# Shaping a minibinder against a Fulvivirga alpha/beta hydrolase

The target is an alpha/beta hydrolase from Fulvivirga, and the sequence here may be a single domain of it. The site is a stretch of largely hydrophobic helices and a proline-rich loop, with several positively charged side chains among them.

Target sequence: MTIYGIPGLGADKRVFQYLSLDITPILWLPPKRKETLESYVKRLIAQIDQNKPFILLGVSFGGMVAIEMNKLITPEKTIIISSAATQYELPGIIKLVRKPIVQHVIKILLVKPPPFLANYLFGISTVKGKQLLKSIIRDTDINFLKWAIQQIICWKNVDIPKNLIRIHGDHDKLLRLQKDIKYHAIIKRGGHLTVVEQALEVEHHVRKYL

The starting binder, 73 residues forming three helices: MSKEEKEEMMKEFEEWQKEQLRRFRGGDDDFFFLFGDDDDDDDDDGRRKALEILKLSFKIIKKFFLEMLKDDQ

Binder helix 1 lies along the target loop from Lys112 to Phe116. Helix 2 reaches from the target's His104 and Ile108 to Ile142 and Lys146, and helix 3 runs from the target's Ile101 to Tyr120.

All structures and binding effects described here are computed, and nothing has been measured. Each mutant is made from, and compared with, the best design so far, called the baseline.

## Helices 1 and 2 at the proline loop and target Lys146

With alanine in place of the binder's Leu34, predicted binding is unchanged. The leucine, on helix 2, rests against target Val111, while alanine only grazes His104 and Lys107. The binder also loses some packing against target Lys112 and a backbone hydrogen bond to Lys146, so these contacts seem dispensable here. The starting design remains the baseline.

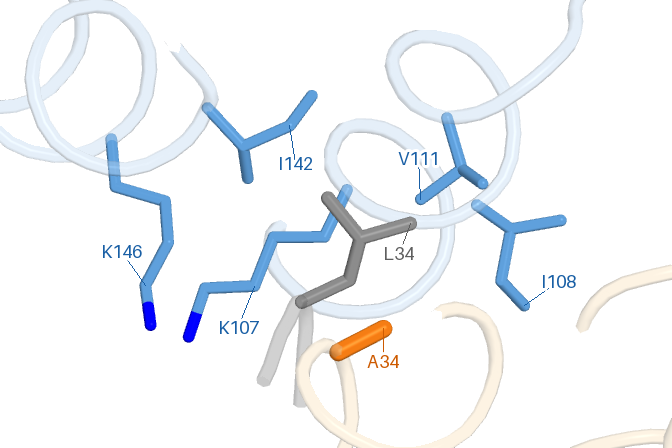
Alanine (orange) in place of binder Leu34 (gray), with target residues including Lys107, Val111 and Lys146 in blue. In every panel, a dashed line is a polar contact in that particular model; the discussion ignores those that don't recur across predictions.

Leucine in place of Trp16, on binder helix 1, reduces predicted binding and is not kept. Tryptophan spreads over target Ile108, Lys112, Pro113 and Pro114 and hydrogen-bonds to the Lys112 backbone. The mutant cannot be placed reliably, so its contacts are unknown. Leucine has neither a broad ring to lay against prolines nor a side-chain hydrogen-bond donor, which may explain the loss.

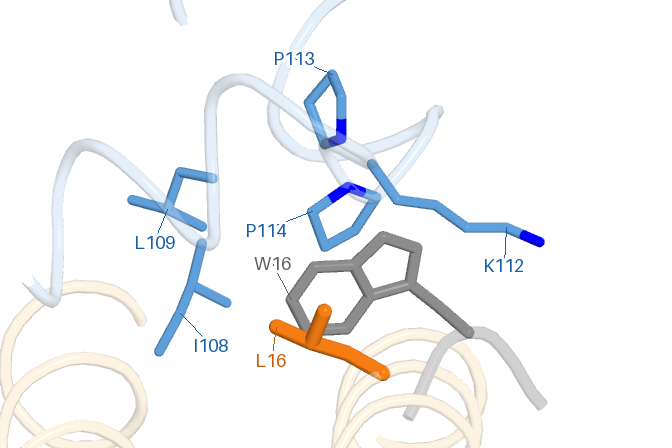
Leucine in place of binder Trp16, with target Ile108, Leu109, Lys112, Pro113 and Pro114.

Isoleucine in place of Phe33, on binder helix 2, gives a predicted gain. Both residues make a backbone hydrogen bond to target Lys146, so the differences lie elsewhere. Binder Phe31 now reaches target Ile108 and binder Leu34 meets target Lys107 and Lys146, although binder Trp16 leaves Ile108. A smaller side chain may let helix 2 settle more closely. This mutant becomes the baseline.

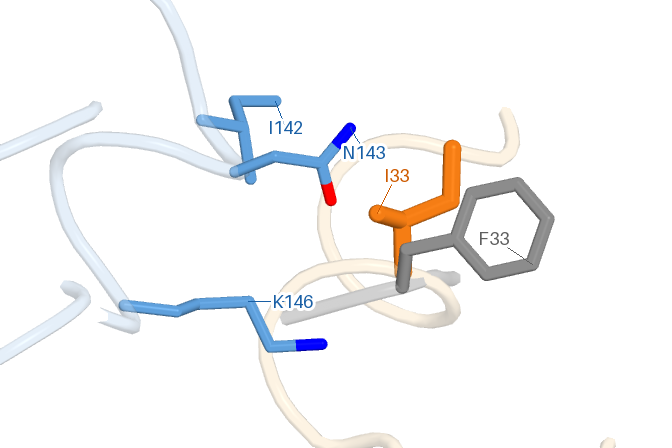
Isoleucine in place of binder Phe33, with target Ile142, Asn143 and Lys146.

## The target surface from Ile101 to Pro114

Predicted binding holds steady with tyrosine in place of Leu56, on binder helix 3. Either side chain leans on target Ile101, and the larger ring finds no additional partner. Binder Ile33 picks up target Ile142 while binder Leu34 lets go of target Lys146. The baseline keeps its leucine.

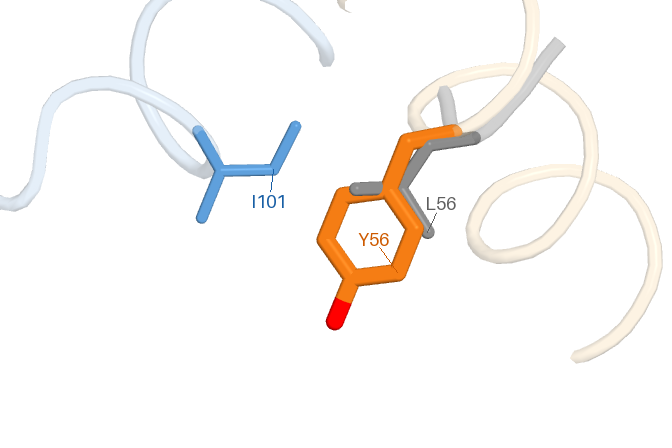
Tyrosine in place of binder Leu56, with target Ile101.

Putting leucine in place of Phe31, on binder helix 2, brings a predicted loss. The phenyl ring spans target Ile108 and Lys112, whereas leucine touches only the lysine. Leucine is hydrophobic too, but it probably lacks the surface to cover both, and Phe31 stays.

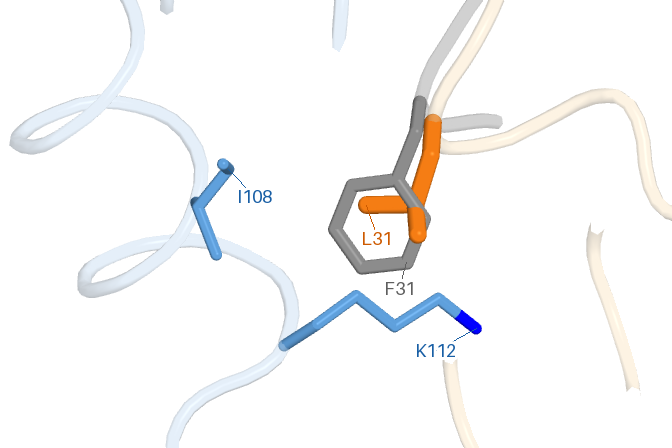
Leucine in place of binder Phe31, with target Ile108 and Lys112.

On the baseline carrying Ile33, leucine in place of the binder's Trp16 greatly reduces predicted binding. Here the tryptophan lies against target Pro113 and Pro114, and the mutant again has no dependable modelled position. Aromatic faces stack well on proline rings, and this pairing appears to matter even without the hydrogen bond to Lys112. Tryptophan is retained.

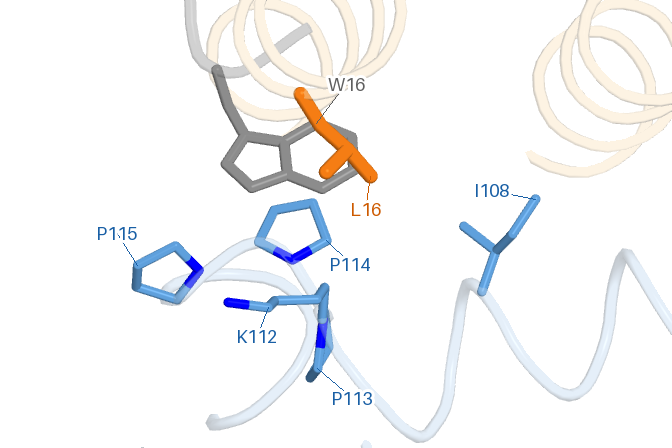
Leucine in place of binder Trp16, with target Ile108, Lys112 and Pro113 to Pro115.

Methionine in place of the binder's Phe31 reduces predicted binding. Like leucine, it keeps target Lys112 and loses Ile108. Binder Trp16 regains Ile108, but binder Leu34 parts from target Lys146. With both a branched and a flexible side chain falling short, the flat ring looks like the useful feature, and it stays in the baseline.

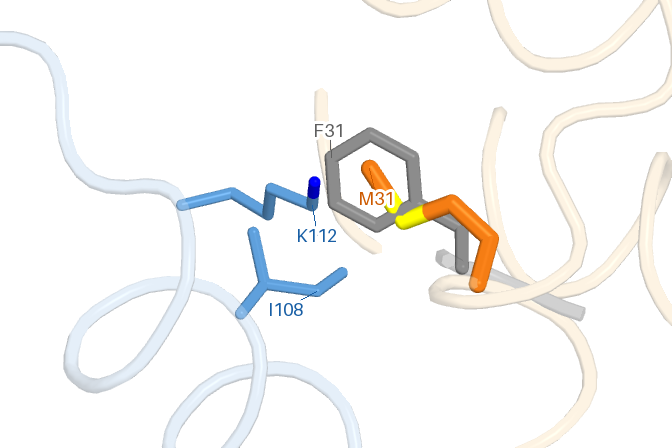
Methionine in place of binder Phe31, with target Ile108 and Lys112.

## Helix 3, from target Ile101 to Tyr120

Lysine in place of the binder's Ile60 makes no appreciable difference to predicted binding. Lysine touches target Ile101 and Val105 just as isoleucine does, and binder Ile33 adds a contact with target Ile142. Presumably the lysine's hydrocarbon stem does the packing while its charged tip stays in water. The mutation is not carried forward.

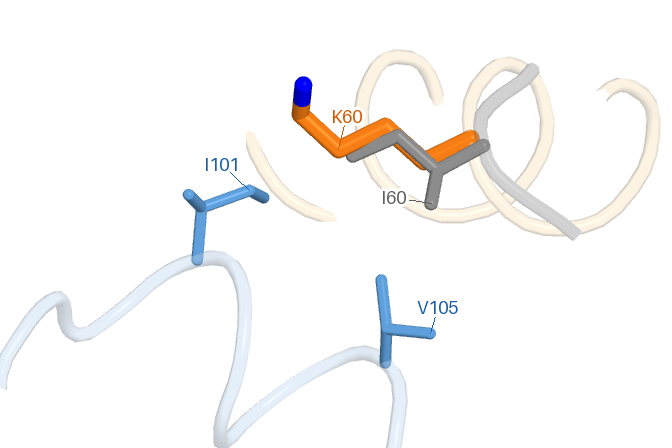
Lysine in place of binder Ile60, with target Ile101 and Val105.

With lysine in place of the binder's Met68, predicted binding stays level. Methionine touches target Leu117 and Tyr120, and lysine keeps only Tyr120. Helix 2 meanwhile trades a contact with target Lys146 for one with Ile142. Another long, flexible chain seems an adequate substitute, but the baseline keeps methionine.

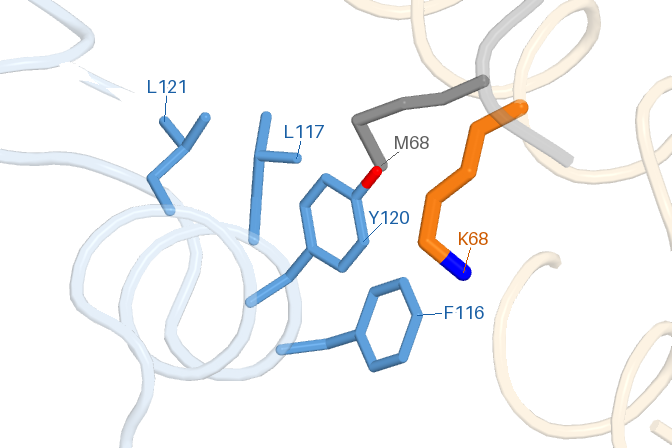
Lysine in place of binder Met68, with target Phe116, Leu117, Tyr120 and Leu121.

Alanine in place of the binder's Phe58 leaves predicted binding unchanged. The ring's contact with target Ile108 disappears, and alanine finds no lasting partner. Helix 1 may compensate, since its Trp16 reaches target Ile108 and its Glu12 meets target Phe116. Phe58 remains, though it appears less important than Phe31, which touches the same isoleucine.

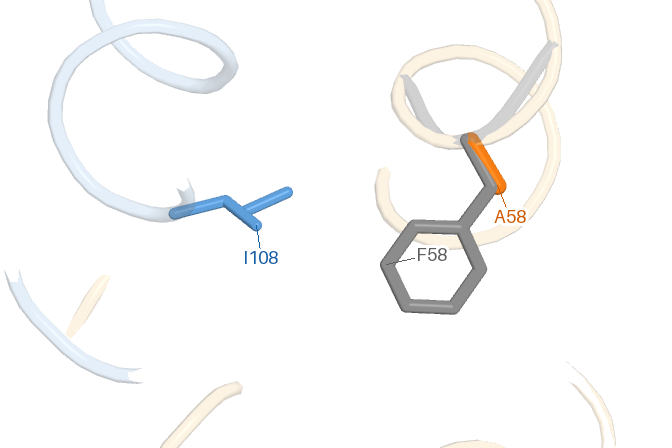
Alanine in place of binder Phe58, with target Ile108.

Leucine in place of Asp72, near the end of binder helix 3, greatly improves predicted binding. Aspartate has no persistent contact with the target, whereas leucine lies against Tyr120. A nonpolar side chain can shield an aromatic ring without the cost of stripping water from a charge, a likely source of the gain.

Other contacts shift as well. Binder Glu12 meets target Phe116, binder Trp16 hydrogen-bonds to the target's Pro113 backbone, and binder Ile61 reaches target Pro114, while helix 2 gives up packing against target Ile142 and Lys146. The baseline now carries both Ile33 and Leu72.

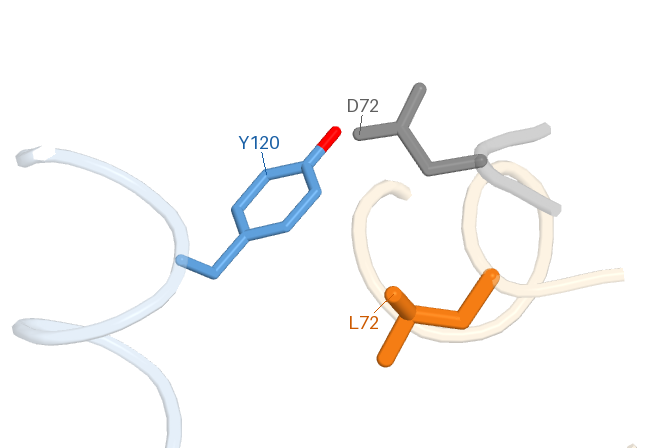
Leucine in place of binder Asp72, with target Tyr120 and the old binder laid onto the new pose.

## Side chains facing target Ile142, Val105 and Tyr120

Valine in place of the binder's Ile33 is neutral for predicted binding. It preserves the backbone hydrogen bond to target Lys146 and adds a contact with Ile142, to no evident benefit. Either of these compact, branched residues seems to suit the position, and isoleucine stays.

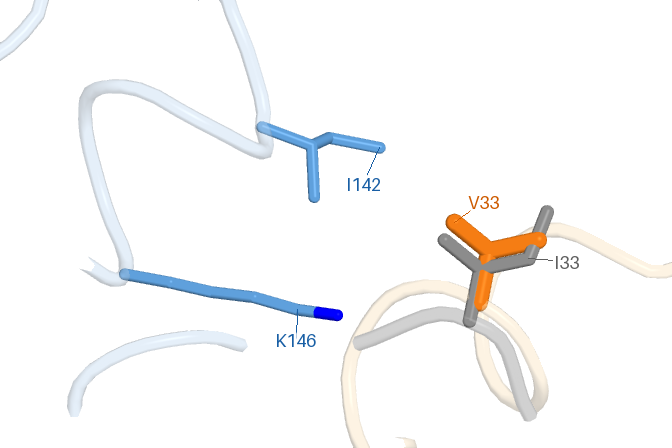
Valine in place of binder Ile33, with target Ile142 and Lys146.

Valine in place of Ser57, on binder helix 3, produces a predicted loss. Serine only skims target Ile101, His104, Val105 and Ile108, and valine presses against all but Ile101. However, binder Ile61 loses target Val105 and Pro114, and binder Trp16 exchanges target Pro115 for Lys112. The added bulk may prop the surfaces apart, gaining local contacts at its neighbours' expense. Serine is kept.

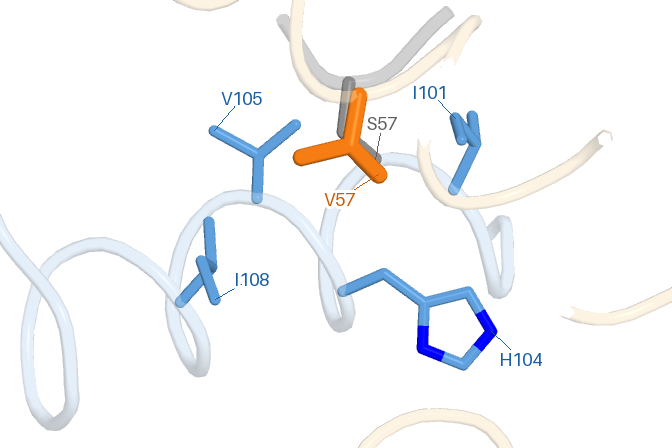
Valine in place of binder Ser57, with target Ile101, His104, Val105 and Ile108.

With phenylalanine in place of the binder's Met68, predicted binding is sharply reduced. Methionine fits among target Phe116, Leu117 and Tyr120, but the ring reaches only Tyr120. Although helix 2 gains some packing, binder Trp16 loses its hydrogen bond to target Pro113, and binder Asp38 its salt bridge to target Arg33.

Lysine also touches only Tyr120 and is tolerated on the earlier baseline, so fewer local contacts are probably not the whole reason. A rigid, bulky ring may displace the binder where a flexible chain can adapt. Met68 stays.

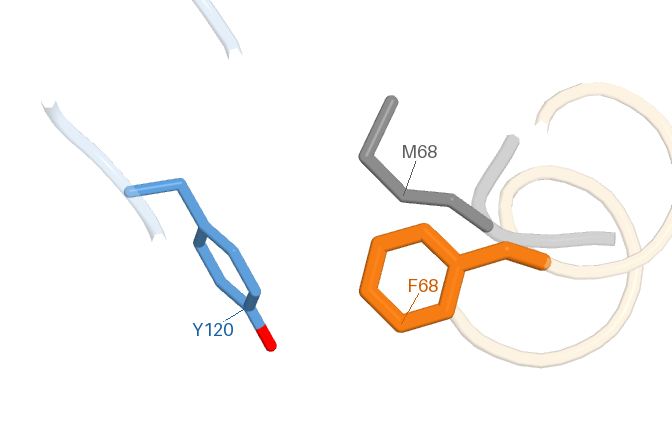
Phenylalanine in place of binder Met68, with target Tyr120 and the old binder laid onto the new pose.

## Around target His104, Lys107 and Lys112

Leucine in place of Phe35, on binder helix 2, reduces predicted binding and is set aside. Both side chains touch target His104 and Ile108, so the local contacts do not explain the result. Binder Trp16 and Leu34 lose their hydrogen bonds to target Pro113 and Lys107 respectively, which hints that the ring helps seat the wider interface.

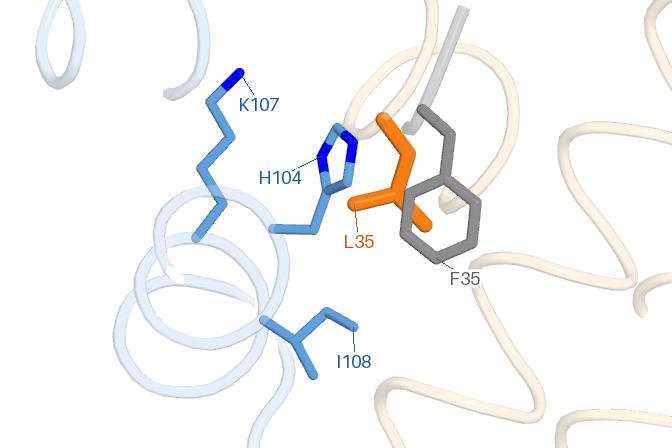
Leucine in place of binder Phe35, with target His104, Lys107 and Ile108.

Tryptophan in place of the binder's Leu34 leads to a predicted loss. In this baseline, leucine touches target Lys107 and Val111 and makes a backbone hydrogen bond to Lys107. Tryptophan lies against Lys107 and Lys146, without that bond. Binder Asp30 also loses its salt bridge to target Lys112, and binder Ile33 its hydrogen bond to target Lys146. Since alanine is tolerated in the starting design, excess size is the likely problem, and leucine remains.

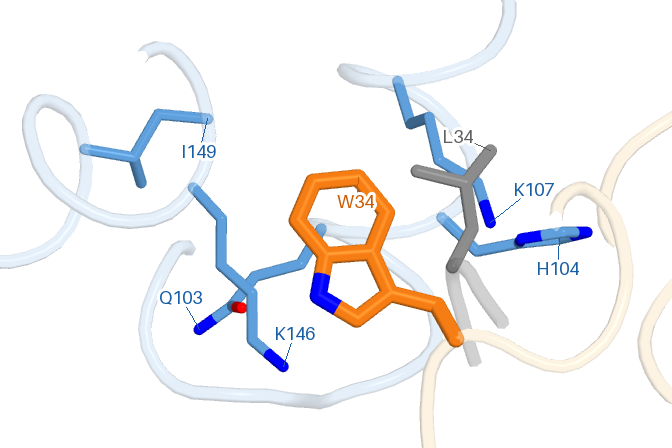
Tryptophan in place of binder Leu34, with target His104, Lys107, Lys146 and Ile149, and the old binder laid onto the new pose.

With leucine in place of Gln20, on binder helix 1, predicted binding is reduced. Glutamine merely brushes target Lys112, while leucine settles against it and binder Trp16 gains a hydrogen bond to its backbone. In exchange, binder Asp30 loses its packing and salt bridge with that lysine, and binder Phe31 loses target Ile108. The new hydrophobic contact seems to displace more useful ones, so glutamine stays.

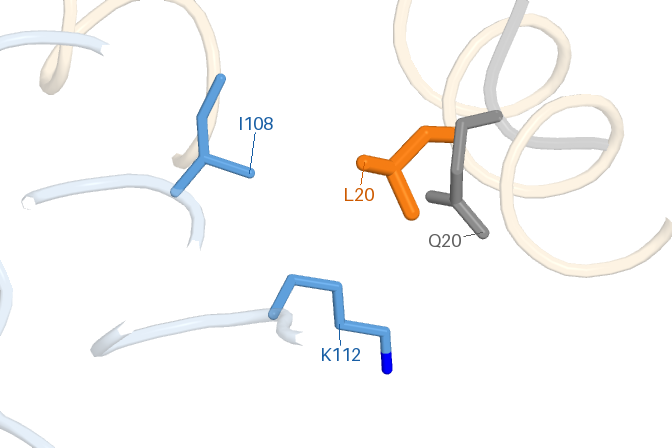
Leucine in place of binder Gln20, with target Ile108 and Lys112.

## The interface as a whole

The best design has isoleucine in place of Phe33 and leucine in place of Asp72. Its predicted binding is greatly improved over the start, and its interface is modelled with confidence.

Its sequence: MSKEEKEEMMKEFEEWQKEQLRRFRGGDDDFFILFGDDDDDDDDDGRRKALEILKLSFKIIKKFFLEMLKDLQ

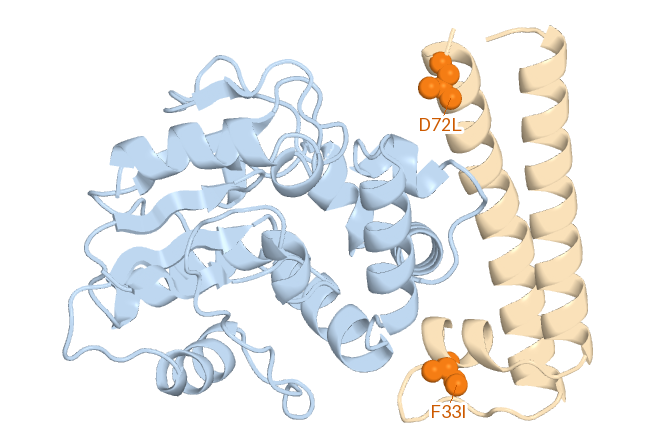
The final complex, with the target pale blue, the binder pale orange and the changed side chains, Ile33 and Leu72, as orange spheres.

Against this target, the predictions favor a binder built around aromatic side chains: Trp16 on the target's Pro113 and Pro114, Phe31 across Ile108 and Lys112, and Phe35 against His104 and Ile108. They also favor a compact, branched residue at binder position 33 and a hydrophobic one, leucine, at 72 to cover target Tyr120. Nearby, position 68 suits a long, flexible chain such as methionine.

The binder has more freedom at positions 56, 58 and 60, where tyrosine, alanine and lysine respectively leave predicted binding unchanged, as does alanine at 34.

The predictions argue against swapping the key aromatic rings for aliphatic chains, and against bulky rings at 34 or 68. They also favor keeping the small Ser57 and the polar Gln20, since the hydrophobic replacements tried there make contacts of their own but cost neighbouring residues theirs.